# A nanobody against chloroplast NAD(P)H-quinone oxidoreductase subunit I

Target sequence: MPITICWALSAQALKILREPINLALFRRPLGRVYVIPERCKECGFCWSFCPMDVLERSDEFNPNGYRYPKVKSGKENDCVNCKMCSLICPELAIYTVEVS

Starting nanobody: QVQLVESGGGLAQAGGSLRLSCAASGRGISTHAMAWFRQPPGKEREFVAAGNSKSGITYYADSVKGRFTISRDNAKNTVYLQMNSLKPEDTAVYYCAALILDYDYYYPYYIYWGQGTQVTVSS

Predicted complex (target, then binder):
Amino acid sequence: MPITICWALSAQALKILREPINLALFRRPLGRVYVIPERCKECGFCWSFCPMDVLERSDEFNPNGYRYPKVKSGKENDCVNCKMCSLICPELAIYTVEVS
Amino acid sequence: QVQLVESGGGLAQAGGSLRLSCAASGRGISTHAMAWFRQPPGKEREFVAAGNSKSGITYYADSVKGRFTISRDNAKNTVYLQMNSLKPEDTAVYYCAALILDYDYYYPYYIYWGQGTQVTVSS
């Protein structure tokens, strides 16, 4: 095997060494979930499609008799602000905001 | 780089059928969910159908439930929308959206959009 294959395979490693990656110290943008309970009609889309499994149906009812979504206990910091919940909600009853 | 390409749009008669396809391509992609939206002429974009890629759960807007079926080919990262019993009010530009885990980025999930495909249903 020629030595050039070894250098080509290490090109990504050399880039990493030149640009130090301190991912443990780098602050990740987080999302905070906000719900507008009176708009919700309990379709279940938001908690079924959350990639981080942050959402569940609450035991509480809005004025129209629907159980709106809430953040699961212990997952308050797991939202990644992907916007899927607001995109898929037909009533625009849920959204996220970046927390920096 | 991730690309979504819709195809299968066109002209149909009321009561007819069309099948839309949306192919996701790119290095190192993993789709969590794929969805269809549509924008009727002069109206805001509205949800049509979505499928969760891991659970297989599907959801439909009430206006299309029973007439449209979303399905997926995981090997091709492709989602389909089978549209039966078409009505003139189904006339719209149909957009594919995907929630994709992108290992090359700091943020784990992004929503990607296709350019849209026109569906026209005449009476």
């Amino acid at each position: 095997m020629p030595i050039t294959i070894c250098w080509a395979l290490s090109a990504q490693a050399l880039k990493i060494l030149r640009e130090p990656i301190n991912l443990a110290l780098f602050r990740r943008p987080l999302g905070r979930v906000y719900v507008i309970p009176e708009r919700c009609k309990e379709c279940g889309f938001c908690w079924s499609f959350c990639p981080m499994d942050v959402l569940e149906r609450s035991d509480e009812f809005n004025p129209n008799g629907y159980r709106y979504p809430k953040v699961k206990s212990g997952k308050e910091n797991d939202c990644v602000n992907c916007k899927m919940c607001s995109l898929i909600c037909p009533e625009l009853a849920i959204y996220t905001v970046e927390v920096s | 780089q991730v690309q979504l390409v819709e195809s299968g749009g066109g002209l149909a008669q009321a009561g007819g059928s069309l099948r839309l396809s949306c192919a996701a391509s790119g290095r190192g992609i993993s789709t969590h969910a794929m969805a269809w939206f549509r924008q009727p002429p002069g109206k805001e974009r509205e949800f049509v159908a979505a499928g969760n890629s891991k659970s297989g759960i599907t959801y439909y807007a009430d206006s299309v439930k029973g007439r449209f079926t979303i399905s997926r080919d995981n090997a091709k990262n492709t989602v389909y929308l089978q549209m039966n019993s078409l009505k003139p009010e189904d006339t719209a530009v149909y957009y594919c959206a995907a929630l994709i885990l992108d290992y090359d980025y700091y943020y784990p999930y992004y929503i990607y959009w296709g350019q849209g495909t026109q569906v026209t249903v005449s009476s």

The site on the target includes helical residues Phe45, Ser48, Phe49, Met84, Leu87 and Ile88, and loop residues Phe26 to Pro29, Pro51, Met52, Val80 and Cys82. Numbering is sequential along each chain, rather than by an antibody scheme. All structures and binding effects here are computed and would need experiments to confirm them.

Each step mutates the nanobody and is compared with the current lead, initially the starting design.

## The CDR3 loop

Q: Should we expect Tyr106 to Asn to leave binding intact, or change it?

A: Change it, for the worse, the prediction says. Tyr106 lies against target Leu23 and Phe26 to Arg28, hydrogen-bonding to the backbone of that stretch. Asparagine probably cannot cover the same surface, though the variant has no reliable pose to inspect.

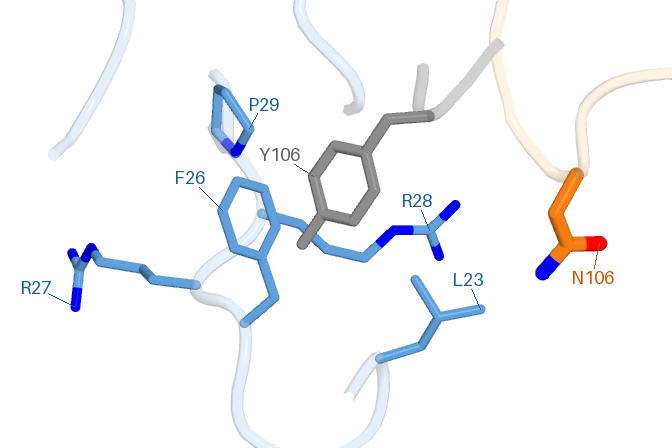
Tyr106 to Asn overlaid on the earlier pose near target Phe26 to Arg28, with the old side chain gray, the new orange and the target blue. Only one of the repeated predictions is pictured each time, with dashes for its possible hydrogen bonds; the text counts only contacts that most of the models share.

Q: What consequence does Ile111 to Pro have?

A: Predicted binding weakens. Ile111 rests on target Lys83, Met84 and Leu87. Proline is shorter and constrains the backbone, which may explain why the variant cannot be confidently placed.

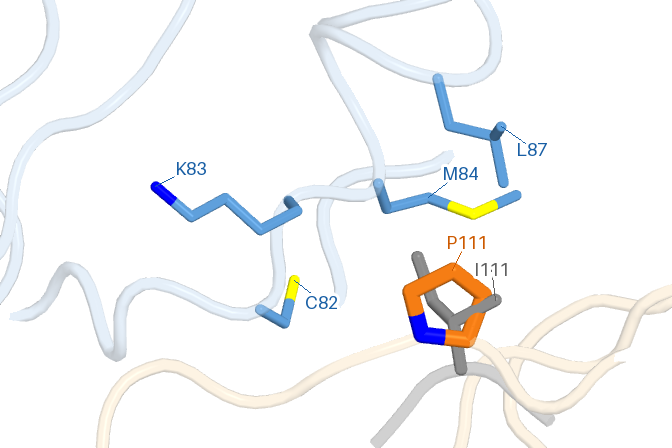
Ile111 to Pro overlaid on the earlier pose, beside target Met84 and Leu87.

Q: Does Tyr110 to Glu make the association less stable?

A: Yes, in the model, and the pose becomes uncertain. Tyr110 has no lasting contact with the target, so contacts do not explain this.

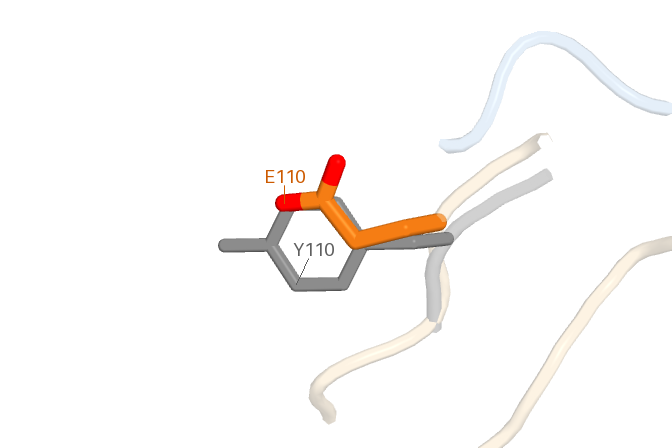
Tyr110 to Glu, with no target residue near enough to draw.

## CDR2 and CDR3 around the Phe49 helix and nearby loops

Q: Imagine a version differing only by Tyr59 to Asn, Tyr107 to Arg and Pro108 to Ile. How would its affinity compare?

A: Predicted affinity is lower. Tyr59 covers target Phe45, Ser48 and Phe49, Tyr107 meets Pro29, and Pro108 meets Val80. With all three changed and no dependable pose, we cannot assign blame.

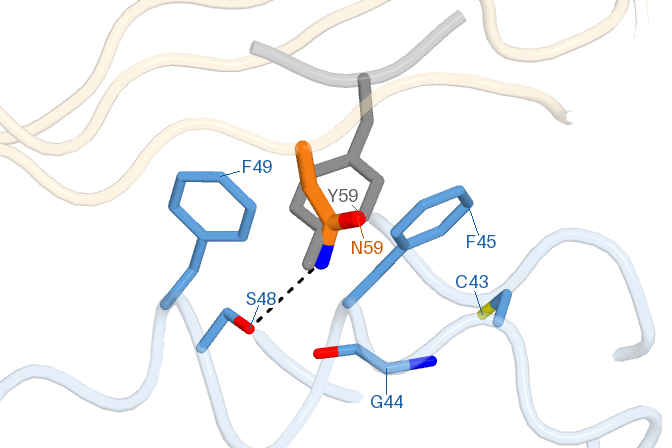
Tyr59 to Asn beside target Phe45, Ser48 and Phe49.

Q: Would the nanobody bind better or worse after Asn52 to Ser?

A: Worse, by prediction. Asn52 hydrogen-bonds to the backbone of target Ser48 and leans on Phe49. Serine may be too short for that bond, though its placement is unresolved.

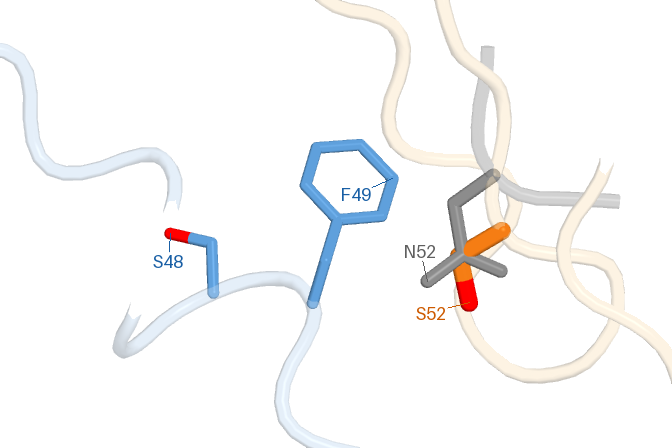
Asn52 to Ser beside target Ser48 and Phe49.

Q: Should we expect Tyr59 to Ile to change binding?

A: Yes, predicted binding improves greatly, and this becomes the current lead. Isoleucine gives up tyrosine's hydrogen bond to target Ser48, keeps Phe45 and Phe49, and reaches Ile88. The pose shifts, and binder Tyr106 leaves target Leu23. A compact, branched hydrocarbon seems to suit this greasy patch better than a long ring with a polar tip.

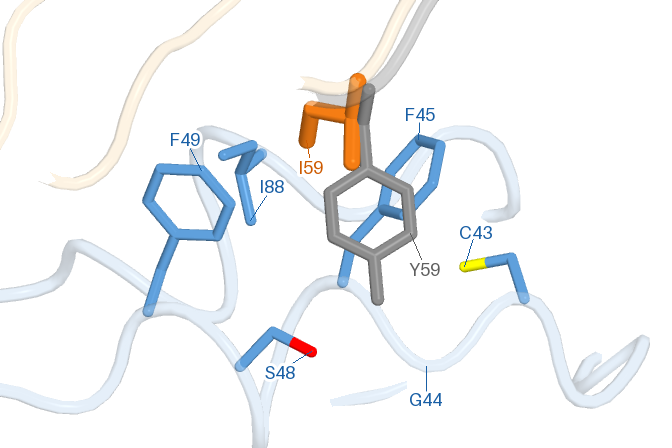
Tyr59 to Ile among target Phe45, Ser48, Phe49 and Ile88.

Q: What follows from combining Leu99 to Asn, Pro108 to Trp and Tyr110 to Ser?

A: Computed binding strengthens, and all three are carried forward. Where Pro108 only grazed target Val80, tryptophan spreads across Leu25, Arg27, Arg28, Pro29 and Val80. Asn99 keeps target Met84 but releases Pro51 and Cys82, while Ser110 brushes Cys82. The broad indole ring is a tempting explanation, but this step isolates no single mutation.

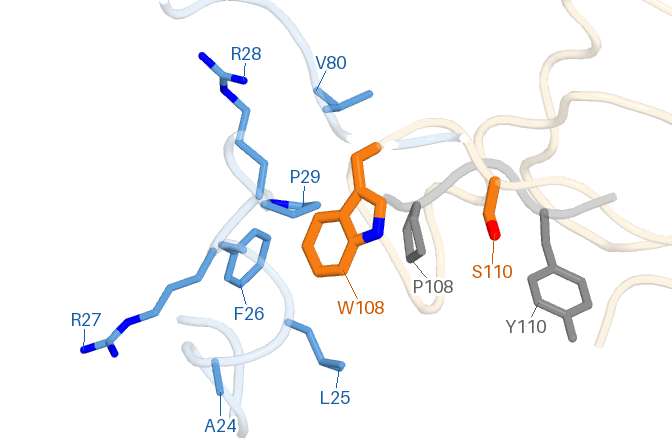
Pro108 to Trp and Tyr110 to Ser, with target Leu25 to Pro29 and Val80.

## The Pro51 loop and the Phe49 patch

Q: Does Tyr109 to Val destabilize the association?

A: Yes, sharply, in the calculation. Tyr109 lies on target Pro51 and Met52; valine trades Met52 for Val80. The pose moves, binder His32 loses its hydrogen bond to the target's Phe49 backbone, and Trp108 leaves Val80. New contacts from binder Asn99 and Ile111 apparently do not compensate.

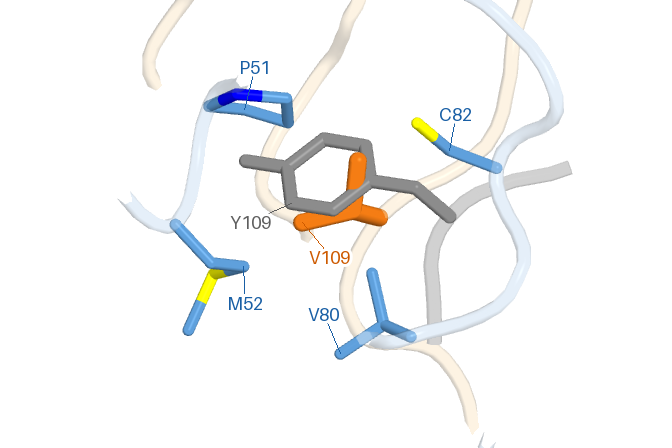
Tyr109 to Val beside target Pro51, Met52 and Val80.

Q: Suppose only Ile59 to Asn separates a variant from the current lead. How does affinity compare?

A: It is predicted to be much lower. Both residues touch target Phe45 and Phe49, so the likely difference is chemistry: an amide pressed against nonpolar rings gives up water without gaining good hydrogen-bond partners.

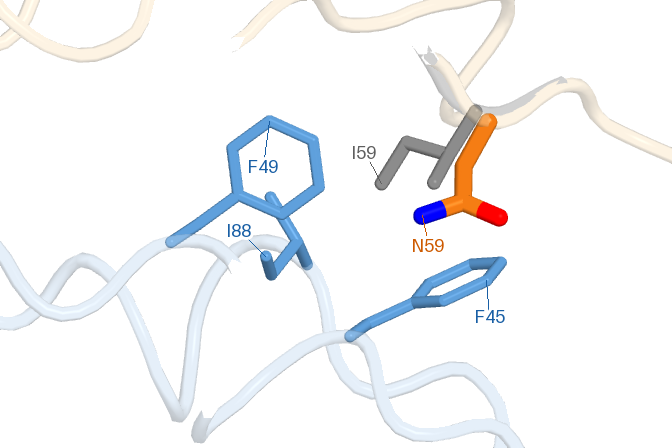
Ile59 to Asn beside target Phe45, Phe49 and Ile88.

Q: Is binding better or worse after Tyr109 to Trp?

A: Neither; it is predicted to be similar, so Tyr109 stays. Tryptophan holds target Pro51 and Met52 and adds Val80. Other packing is gained, but the binder's His32 hydrogen bond and Trp108's contact with target Arg27 are lost. Another aromatic ring appears acceptable here.

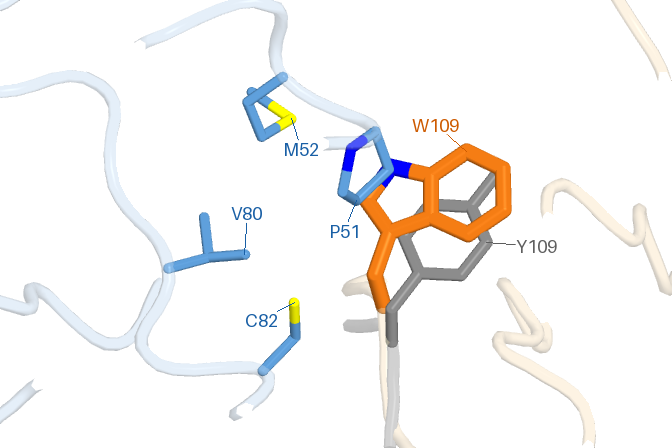
Tyr109 to Trp beside target Pro51, Met52 and Val80.

Q: Should Ala50 to Asp leave binding intact?

A: No, the prediction is much worse, with no trustworthy pose. Binder Ala50 sits against target Phe49, where a larger, charged group would probably be crowded and cut off from water.

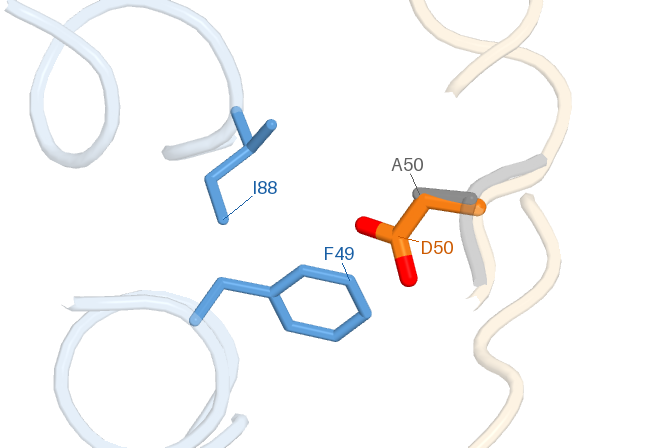
Ala50 to Asp overlaid on the earlier pose, near target Phe49 and Ile88.

Q: What do Asn52 to Ser, Tyr109 to Ile and Ile111 to Phe do together?

A: Modelled binding becomes far weaker. The pose shifts, and Ser52 touches target Phe49 without bonding to Ser48. Ile109 still meets target Pro51 and Met52, and Phe111 still meets Met84 and Leu87. The missing bond fits the earlier serine result, but any of the three could contribute.

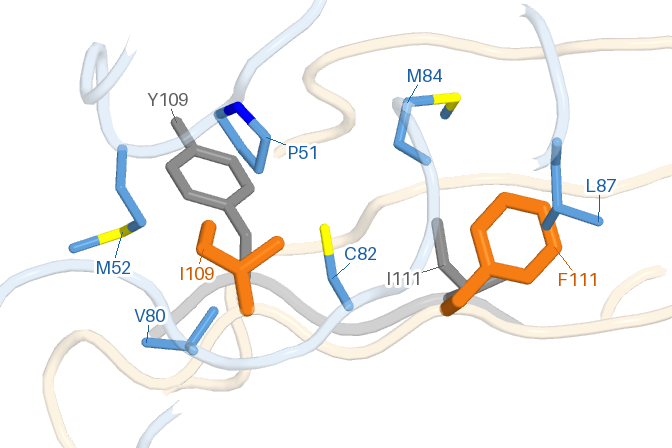
Tyr109 to Ile and Ile111 to Phe, with the old binder overlaid on the new pose near target Pro51, Met52, Met84 and Leu87.

Q: Does Tyr109 to Leu make the complex less stable?

A: Yes, much less, as computed. Leucine keeps target Pro51 but loses Met52. As with valine, the pose moves and binder His32 loses its hydrogen bond. Tryptophan lost that bond without a net penalty, so the missing aromatic ring is the likelier cause.

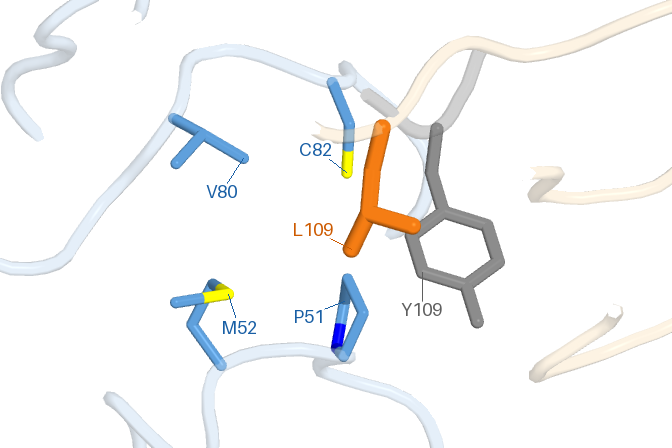
Tyr109 to Leu beside target Pro51 and Met52.

## Around Ser48, Phe49 and Met84

Q: Picture the current lead with just Gly51 to Arg. How does its affinity compare?

A: Predicted affinity is higher, and the mutation is kept. Either residue at this CDR2 position only skims target Phe49, although binder Ile59 regains a contact with Ile88 that comes and goes between models. The effect may be indirect; arginine's own contacts do not account for it.

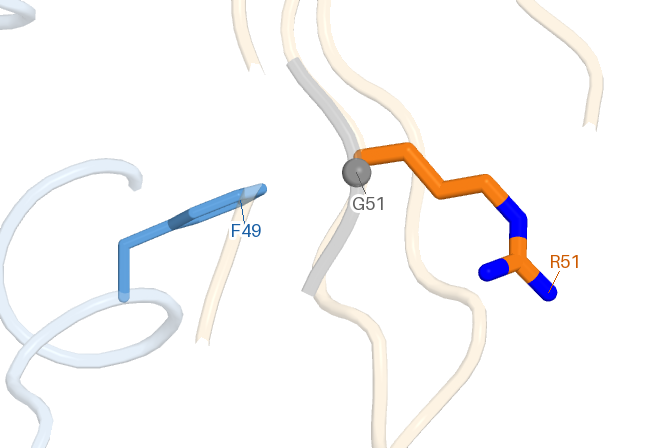
Gly51 to Arg near target Phe49.

Q: Would the nanobody hold its target more tightly or more loosely after reverting Asn99 to Leu?

A: More loosely, the model suggests, so Asn99 stays. Leucine recovers target Pro51 and Cys82 alongside Met84, and binder Ile111 gains Lys83, but Trp108 loses target Arg27. Asparagine is preferred in this setting, perhaps because it lets CDR3 sit more favorably. More contact at one position need not help the whole.

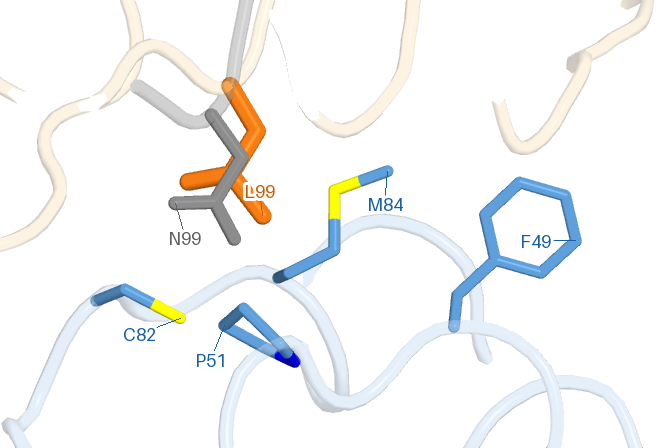
Asn99 to Leu among target Pro51, Cys82 and Met84.

Q: Should we expect Ile57 to Gln to alter binding?

A: No, predicted binding is about the same, and Ile57 stays. Isoleucine hardly reaches target Ser48 and Phe49, whereas glutamine hydrogen-bonds to the first and rests on the second. The bond may merely replace one with water.

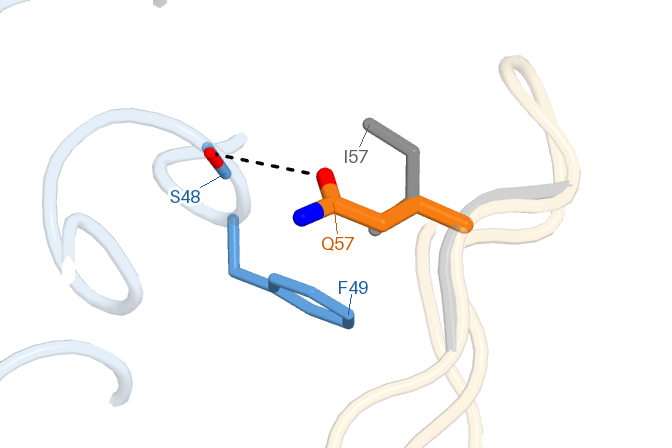
Ile57 to Gln near target Ser48 and Phe49, with the old binder overlaid on the new pose.

## The whole interface

The best design carries Gly51 to Arg, Tyr59 to Ile, Leu99 to Asn, Pro108 to Trp and Tyr110 to Ser. It is predicted to bind far better than the start, with a confidently modelled interface.

Final nanobody: QVQLVESGGGLAQAGGSLRLSCAASGRGISTHAMAWFRQPPGKEREFVAARNSKSGITIYADSVKGRFTISRDNAKNTVYLQMNSLKPEDTAVYYCAANILDYDYYYWYSIYWGQGTQVTVSS

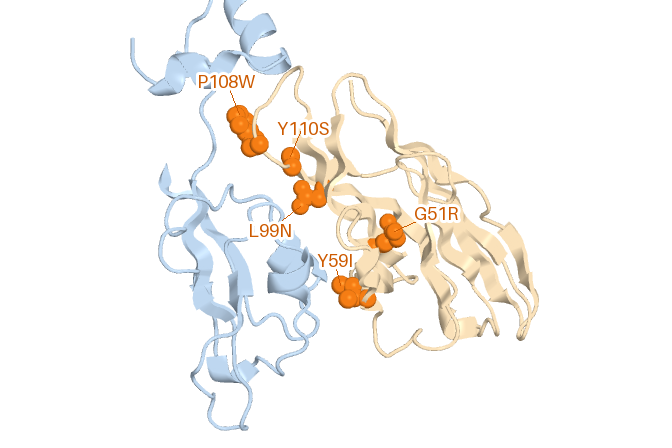
The final complex, with the target pale blue, the binder pale orange and the mutated side chains as orange spheres.

What does this target want? The predictions favor a branched hydrophobic residue at binder position 59, against target Phe45, Phe49 and Ile88, and an aromatic ring at 109, over target Pro51 and Met52. Around target Phe49 they favor small Ala50 and the backbone hydrogen bond that Asn52 makes to Ser48. Binder Ile111 covers target Met84 and Leu87, with framework Phe37 and Trp113 also on Leu87. Binder Arg51 and Asn99 are preferred for less evident reasons, while Trp108, spanning target Arg27 to Pro29 and Val80, and Ser110 are supported only as part of a combination.

The predictions argue against aspartate at binder position 50, asparagine at 59 and aliphatic residues at 109. In the starting design they also disfavor shortening Asn52 or Tyr106, glutamate at 110 and proline at 111.